# Changes to a minibinder against the copper chaperone PCu(A)C

A methionine on a strand of the target lay at the heart of this site, where two of the binder's helices closed around it. The target was the copper chaperone PCu(A)C from the Bacteroidota/Chlorobiota group, and the binder was a helical protein of 73 residues. All structures and binding outcomes here were computed, not measured.

Target sequence: MSDPRVSPLSRLLTALLFLAAGCSGAATTPELHIEEAWARPAPFAPAVTTSPLARTAAYLTIRNTGRAADRLIGAEADVARVVELHESRIDGGVMRMRPVEHITIDPGASVTLAPGGYHLMLLDLTGPLQEGDHFTLTLNFAQRGALSTPVIVETR

Starting binder sequence: MMEKLRRIADEHHVRMYRAKSIEELNKIFMELYKFLQRKLKEAEGDEELSKFIKNLIGEAMGVFALVFYELSQ

Structure prediction before any mutation:
Amino acid sequence: MSDPRVSPLSRLLTALLFLAAGCSGAATTPELHIEEAWARPAPFAPAVTTSPLARTAAYLTIRNTGRAADRLIGAEADVARVVELHESRIDGGVMRMRPVEHITIDPGASVTLAPGGYHLMLLDLTGPLQEGDHFTLTLNFAQRGALSTPVIVETR
Amino acid sequence: MMEKLRRIADEHHVRMYRAKSIEELNKIFMELYKFLQRKLKEAEGDEELSKFIKNLIGEAMGVFALVFYELSQ
């Protein structure tokens, strides 16, 4: 009479669920979040100079919650003429520092820019940066494009 | 104790800003770095002092980066 163990509707529903799962990969994009951005004070920076007093370093964390990698390829700050990406390491009892062209942030990963590691060099500061000051930093990503964050100036 | 450590770090920072070569800069930095690492180990269990010393180490690394850049030009 009517006692099928598996109905045609059950098989169709299973196939639809299978097809719907297969169609969910339309976009593979990075999803970047900038966190905990801070910079060292530079309280005696003259307006124009090449001295260490007209420089500072900035640090932050970049978290990628997306499914695609991205690369930090540059940065800008309204308080500096130039921003460069650098890496520091202690190797063989010697501290070394070099410029880098980019920093990769893999899917699901975080990269922390911190003293003794990756950092942003802010060069030719437009004036002093005092404890408690704020400025805007814009990070340029290869895929995402530009992403801005507030930066607190403080001793950490 | 914290004020004494701050003063020692600041004295090394002045010497680092005055360094005339990367080799001299590294000598001064590594002197401070090793000293602060020892003090950090001695401060085990003192959360406030340990955080303060970690911040001094980070500051020294920051000063190193600024002076290294100057000397590399």
């Amino acid at each position: 009479m009517s006692d099928p163990r598996v109905s045609p509707l059950s098989r169709l529903l299973t196939a639809l669920l299978f097809l719907a799962a297969g169609c969910s990969g339309a976009a593979t994009t990075p999803e970047l979040h900038i966190e905990e951005a801070w910079a060292r004070p530079a309280p005696f920076a003259p307006a124009v100079t090449t001295s260490p007093l007209a420089r500072t370093a900035a640090y932050l964390t970049i978290r990628n919650t997306g499914r695609a990698a991205d690369r930090l390829i540059g940065a800008e700050a309204d308080v500096a003429r130039v921003v460069e990406l650098h890496e520091s390491r202690i190797d063989g009892g010697v501290m070394r520092m070099r410029p880098v062209e980019h920093i990769t942030i893999d899917p699901g990963a975080s990269v922390t820019l911190a003293p003794g590691g990756y950092h942003l060099m802010l060069l030719d500061l437009t004036g002093p940066l005092q404890e408690g000051d704020h400025f805007t930093l814009t990070l340029n990503f290869a895929q995402r494009g530009a992403l801005s964050t507030p930066v607190i100036v403080e001793t950490r | 104790m914290m004020e004494k450590l701050r003063r020692i770090a600041d004295e090394h920072h002045v010497r680092m800003y005055r360094a005339k070569s990367i080799e001299e800069l590294n000598k001064i930095f590594m002197e401070l770095y090793k000293f602060l690492q020892r003090k950090l180990k001695e401060a085990e269990g003192d959360e406030e002092l340990s955080k303060f010393i970690k911040n001094l180490i980070g500051e020294a690394m920051g000063v190193f980066a600024l002076v290294f850049y100057e000397l590399s030009q």

That methionine was the target's Met95. Each candidate was made by changing the current lead, initially the starting binder, and was compared with it.

## 1. Glutamate 59 to glutamine, alanine 65 to isoleucine

This candidate was predicted to bind far less tightly than the current lead. Both positions lay on helix 3, where Glu59 had grazed the target's Arg40, Thr155 and Arg156, and Ala65 had rested against its His119. No reliable complex emerged. A branched isoleucine may have crowded the alanine's space, but the changes were not separated.

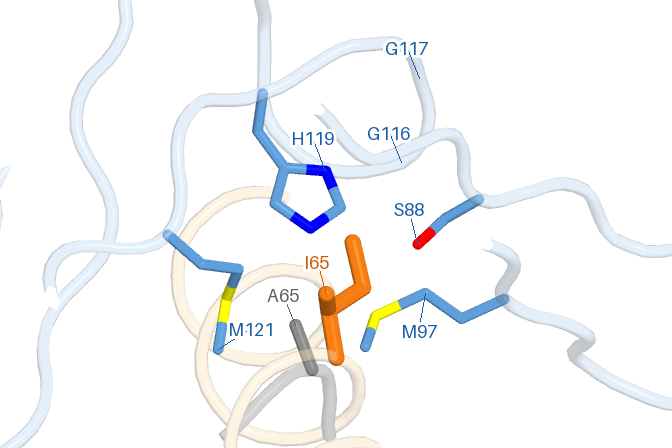
Alanine 65 to isoleucine, overlaid on the earlier pose near the target's Met97, His119 and Met121, with the old side chain gray, the new one orange and target residues blue. In every panel, a dashed line is a polar contact in that particular model; the text goes by what most predictions agree on, which may be fewer bonds.

## 2. Tyrosine 17 to valine, phenylalanine 68 to leucine

Predicted affinity declined with this pair. On helix 1, Val17 lost the tyrosine's contact with the target's Pro52, probably for lack of reach. On helix 3, Leu68 still met the target's Met97. The salt bridge from the binder's Glu70 to the target's Arg55 also disappeared. Either change could have been responsible.

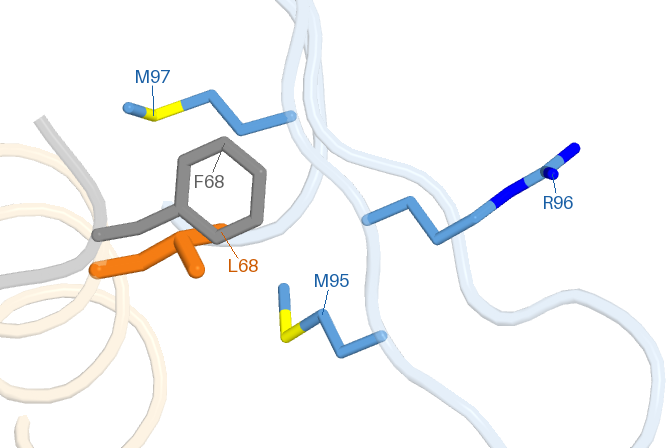
Phenylalanine 68 to leucine, beside the target's Met95, Arg96 and Met97.

## 3. Glutamate 59 to tryptophan

The computed verdict on this change was strongly destabilizing for binding. Glutamate had lightly touched the target's Arg40, Thr155 and Arg156, whereas tryptophan gave no dependable pose. Its large, rigid ring may have fitted poorly along this polar edge.

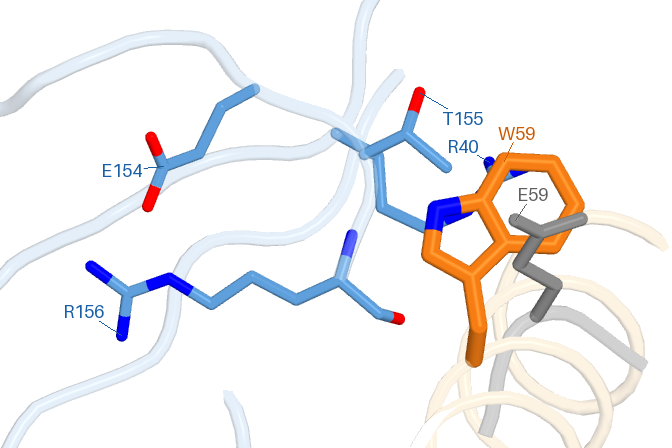
Glutamate 59 to tryptophan, overlaid on the earlier pose near the target's Arg40, Thr155 and Arg156.

## 4. Tyrosine 17 to histidine, leucine 66 to tyrosine

In prediction, this candidate looked like a much worse binder than the current lead. Tyr17 had covered the target's Pro52, and Leu66 on helix 3 had nestled against its Arg55, Thr56 and Met121. The candidate could not be placed confidently. Crowding at 66 or poorer proline packing at 17 could explain that.

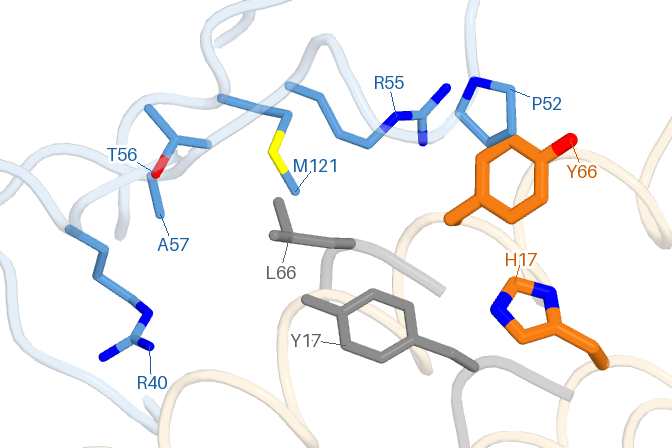
Leucine 66 to tyrosine and tyrosine 17 to histidine, with the target's Pro52, Arg55, Thr56 and Met121.

## 5. Tyrosine 33 to arginine, glycine 62 to leucine

In brief, the prediction for this pair was much worse. Tyr33 on helix 2 had leaned on the target's Ile90, while Gly62 on helix 3 had skimmed its Arg40 and Tyr59. With a charge at one position and added bulk at the other, no convincing binding mode remained.

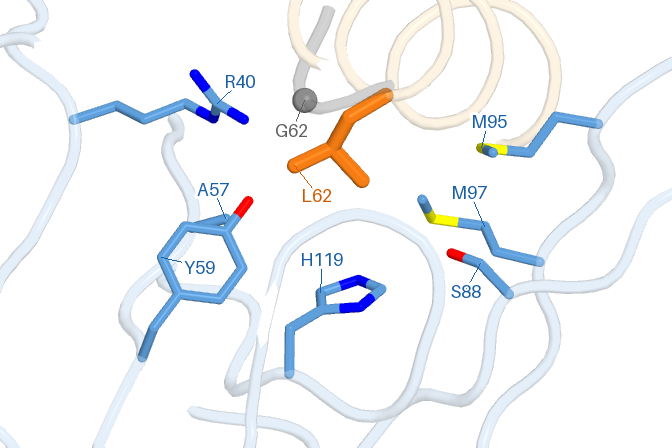
Glycine 62 to leucine, near the target's Arg40, Ala57 and Tyr59.

## 6. Tyrosine 33 to arginine

According to the model, this change alone likely diminished binding severely. The pose again became uncertain, suggesting that a flexible, charged side chain was a poor substitute for the ring against the target's hydrophobic Ile90. Arginine was thus enough to account for the previous result, leaving the effect of leucine 62 unknown.

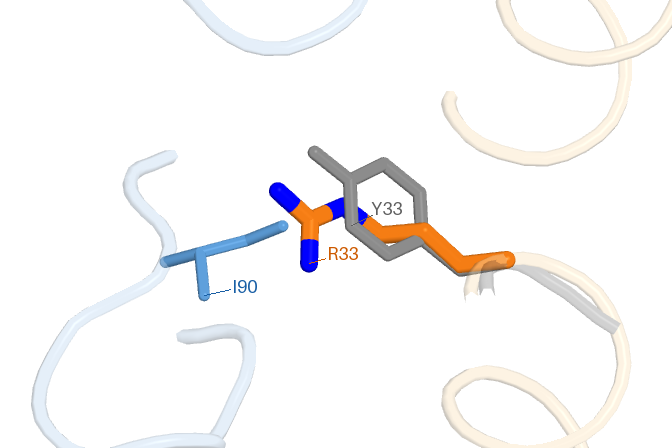
Tyrosine 33 to arginine, overlaid on the earlier pose beside the target's Ile90.

## 7. Methionine 61 to phenylalanine

Taken alone, this change was predicted to tighten binding. Met61 on helix 3 had packed against the target's Met95, Pro115 and Gly116. Phenylalanine kept those partners and also reached the target's Ile90, so its broad, nonpolar ring probably filled this hydrophobic patch more completely. This candidate became the current lead.

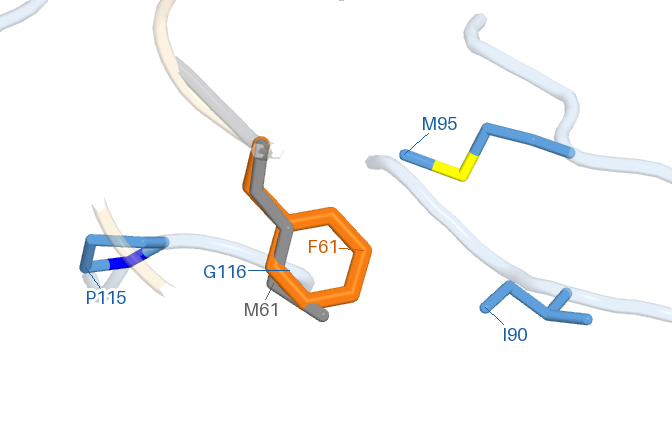
Methionine 61 to phenylalanine, among the target's Ile90, Met95, Pro115 and Gly116.

## 8. Glycine 58 to leucine

Predicted affinity fell steeply from the current lead. Gly58 on helix 3 had only brushed the target's Arg40 and Pro115, and leucine left the complex without a trustworthy pose. The helix may have passed too close to the target to accept a side chain easily.

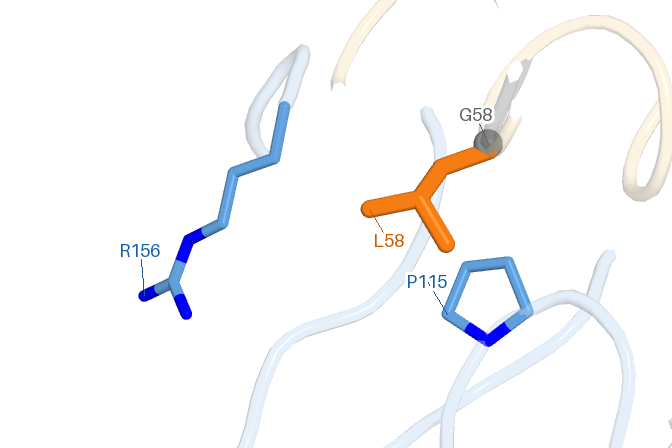
Glycine 58 to leucine, overlaid on the earlier pose near the target's Pro115 and Arg156.

## 9. Asparagine 26 to histidine, glutamate 70 to tyrosine

The model judged this pair highly destabilizing for binding. Asn26 on helix 2 had hydrogen-bonded to the backbone of the target's Met95. Glu70 on helix 3 had touched the target's Pro52 and formed a salt bridge with its Arg55. No clear pose survived. Tyrosine could not supply the charge, and histidine may have misplaced the hydrogen bond, but their shares were unresolved.

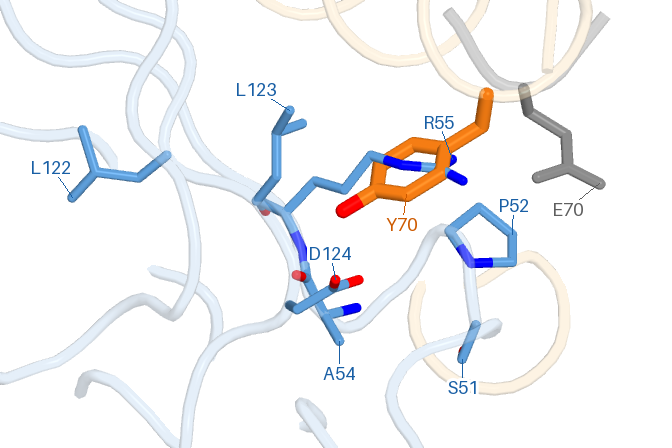
Glutamate 70 to tyrosine, overlaid on the earlier pose near the target's Ser51, Pro52 and Arg55.

## 10. Phenylalanine 61 to tyrosine

This candidate looked like a far weaker binder in the model. Phe61 had sat among the target's Ile90, Met95, Pro115 and Gly116, yet adding just a hydroxyl made the placement unreliable. The patch may have offered that group neither room nor a hydrogen-bond partner.

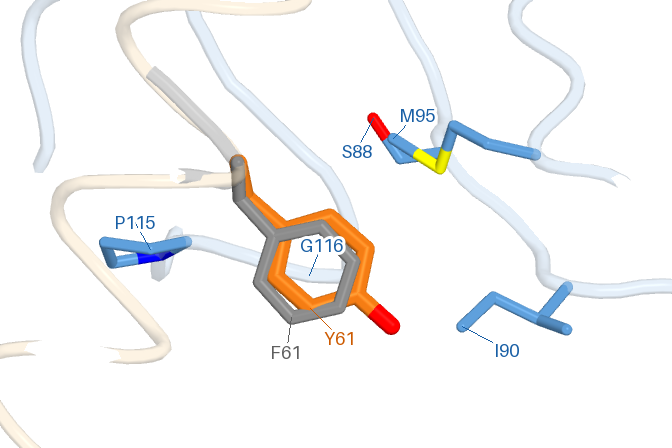
Phenylalanine 61 to tyrosine, with the target's Ser88, Ile90, Met95 and Pro115.

## 11. Phenylalanine 68 to valine

The computed outcome, in short, was far worse. Phe68 had lain against the target's Met97, and valine yielded no credible complex. Leucine had preserved that contact earlier, so valine was perhaps too short, as well as less comfortable in a helix.

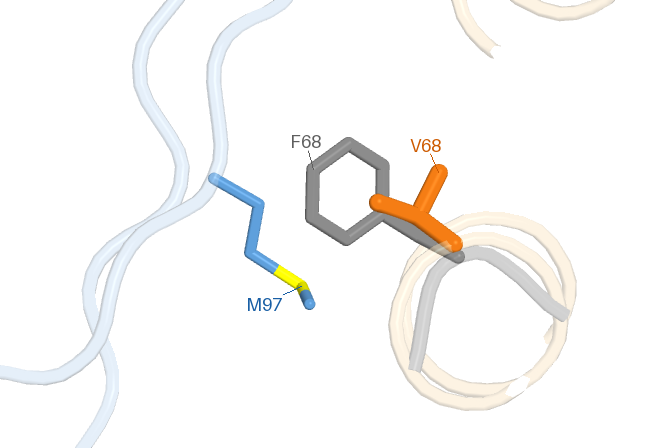
Phenylalanine 68 to valine, beside the target's Met97.

## 12. Leucine 66 to phenylalanine, tyrosine 69 to serine

By the model's account, this pair likely weakened binding greatly. These helix 3 neighbors had both contacted the target's Arg55 and Met121, with Tyr69 extending to its Leu123. The binder no longer docked convincingly. A ring at 66 may have been too bulky, or serine at 69 too small to cover that surface.

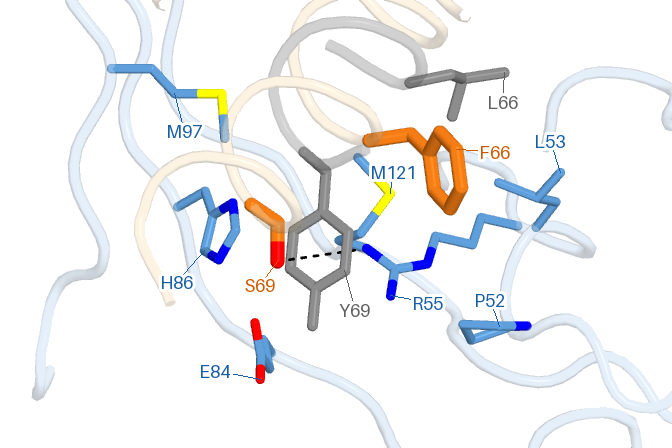
Leucine 66 to phenylalanine and tyrosine 69 to serine, near the target's Arg55, His86, Met97 and Met121.

## 13. Phenylalanine 61 to serine

On its own, this change was expected to loosen binding considerably. The ring had bridged the target's Ile90, Met95 and Pro115, and no firm pose formed without it. Small, polar serine presumably left the patch unfilled. Together with the tyrosine result, this pointed to a need for nonpolar bulk.

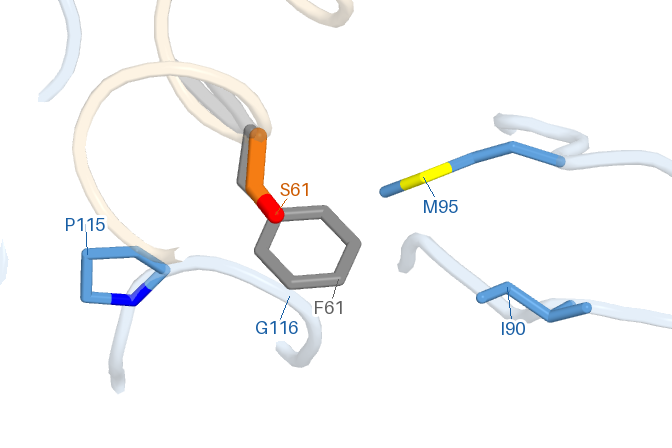
Phenylalanine 61 to serine, among the target's Ile90, Met95, Pro115 and Gly116.

## 14. Phenylalanine 64 to histidine

Computed affinity dropped sharply. Phe64 on helix 3 had pressed against the target's Met95, while histidine left the binding mode in doubt. Its smaller, more polar ring was probably a poor partner for the greasy methionine side chain.

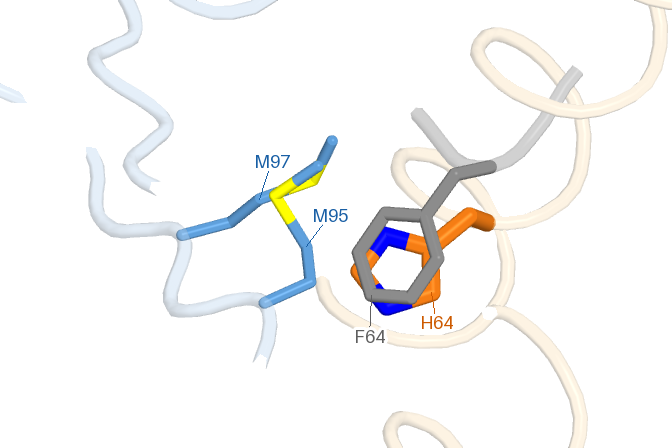
Phenylalanine 64 to histidine, beside the target's Met95 and Met97.

## 15. Glycine 58 to tyrosine

The predicted effect on binding was destabilizing, though less so than with leucine. Where glycine had made only glancing contact, tyrosine packed against the target's Trp38, Pro115 and Arg156. These added contacts did not explain the decline; accommodating the ring may have cost more than it returned.

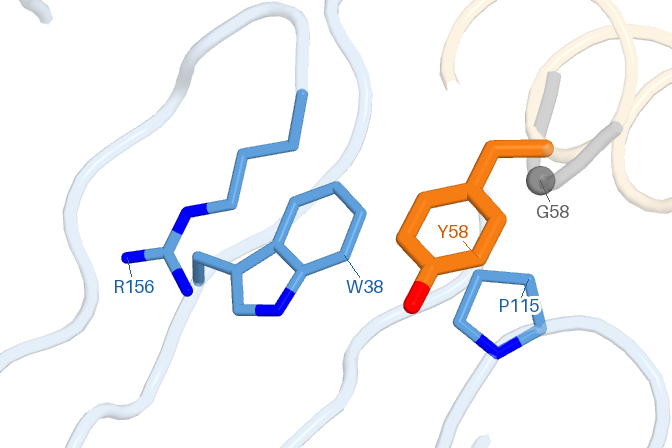
Glycine 58 to tyrosine, with the target's Trp38, Pro115 and Arg156.

## 16. Phenylalanine 64 to leucine, glutamate 70 to aspartate

As modelled, this candidate appeared a poorer binder than the current lead. Leu64 still touched the target's Met95, and Asp70 retained the target's Pro52 and the Arg55 salt bridge. However, the binder's Phe29 and Phe61 lost Met95 as its Phe68 gained it, and its Ala65 moved from the target's Met97 to His119. The shorter side chains may have unsettled this packing, though neither was tested alone.

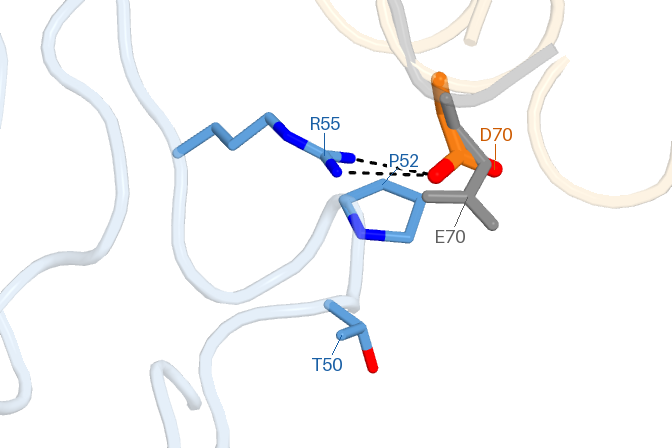
Glutamate 70 to aspartate, near the target's Thr50, Pro52 and Arg55.

## 17. Methionine 30 to glutamine

Put simply, predicted binding was much worse. Met30 on helix 2 had packed against the target's Ile90 and Gly93, but glutamine made no lasting contact. The pose shifted, and the binder's Ala65 lost the target's Met97. Because the two side chains are similar in length, polarity was the likelier cause.

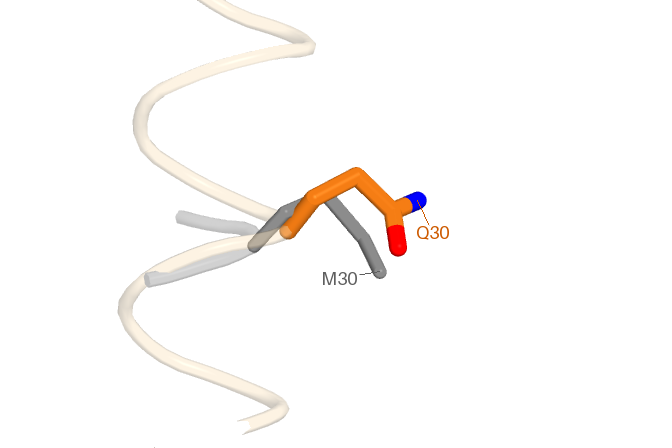
Methionine 30 to glutamine, with the earlier binder overlaid on the new pose and no target residue near enough to draw.

## 18. Glutamate 59 to glutamine, phenylalanine 68 to tyrosine

The model indicated that this pair likely enhanced binding. Gln59 turned a glancing contact into packing against the target's Thr155 and Arg156, with a hydrogen bond to the Arg156 backbone. Tyr68 stayed on the target's Met97 and added a hydrogen bond to its backbone. Both bonds plausibly helped, but neither change was isolated. Glutamine's presence here also suggested that isoleucine 65 had been the first candidate's problem. Both changes were kept.

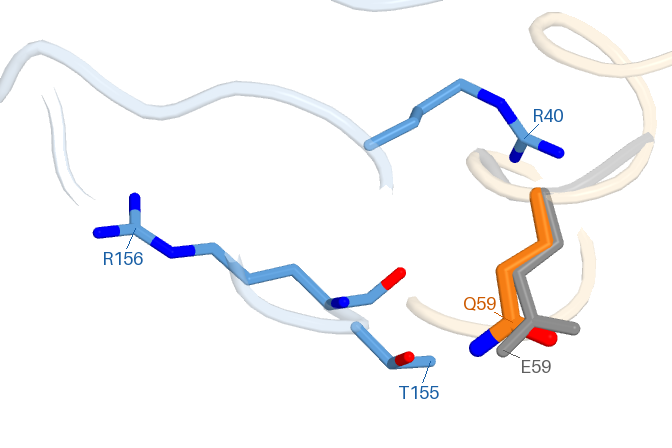
Glutamate 59 to glutamine, beside the target's Arg40, Thr155 and Arg156.

## The final design and what the target favors

The best design combined methionine 61 to phenylalanine, glutamate 59 to glutamine and phenylalanine 68 to tyrosine. It was predicted to bind far better than the starting binder, with a confidently modelled interface.

Final binder sequence: MMEKLRRIADEHHVRMYRAKSIEELNKIFMELYKFLQRKLKEAEGDEELSKFIKNLIGQAFGVFALVYYELSQ

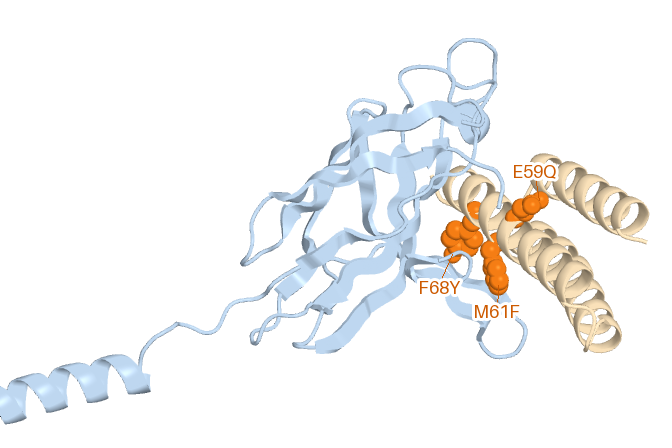
The final complex, with the target pale blue, the binder pale orange and the side chains that differ from the start as orange spheres.

The predictions favored hydrophobic cover over the target's Ile90 and Met95, supplied by the binder's Phe29, Met30, Tyr33, Phe61 and Phe64. Phenylalanine was the best residue tried at 61. Against the target's Met97, they favored a long, preferably aromatic side chain at 68.

Around that core, the favored design hydrogen-bonded to the target's backbone through Asn26, Gln59 and Tyr68. Its Leu66, Tyr69 and acidic Glu70 gathered around the target's Arg55, and its Tyr17 covered the target's Pro52. These positions were changed only in pairs, apart from tryptophan at 59 and valine at 68, so their individual requirements were less certain.

The predictions argued against glutamine at 30, arginine at 33, hydroxyl-bearing residues at 61, histidine at 64, valine at 68 and bulky rings at 59. They favored keeping glycine at 58 and, more tentatively, alanine at 65.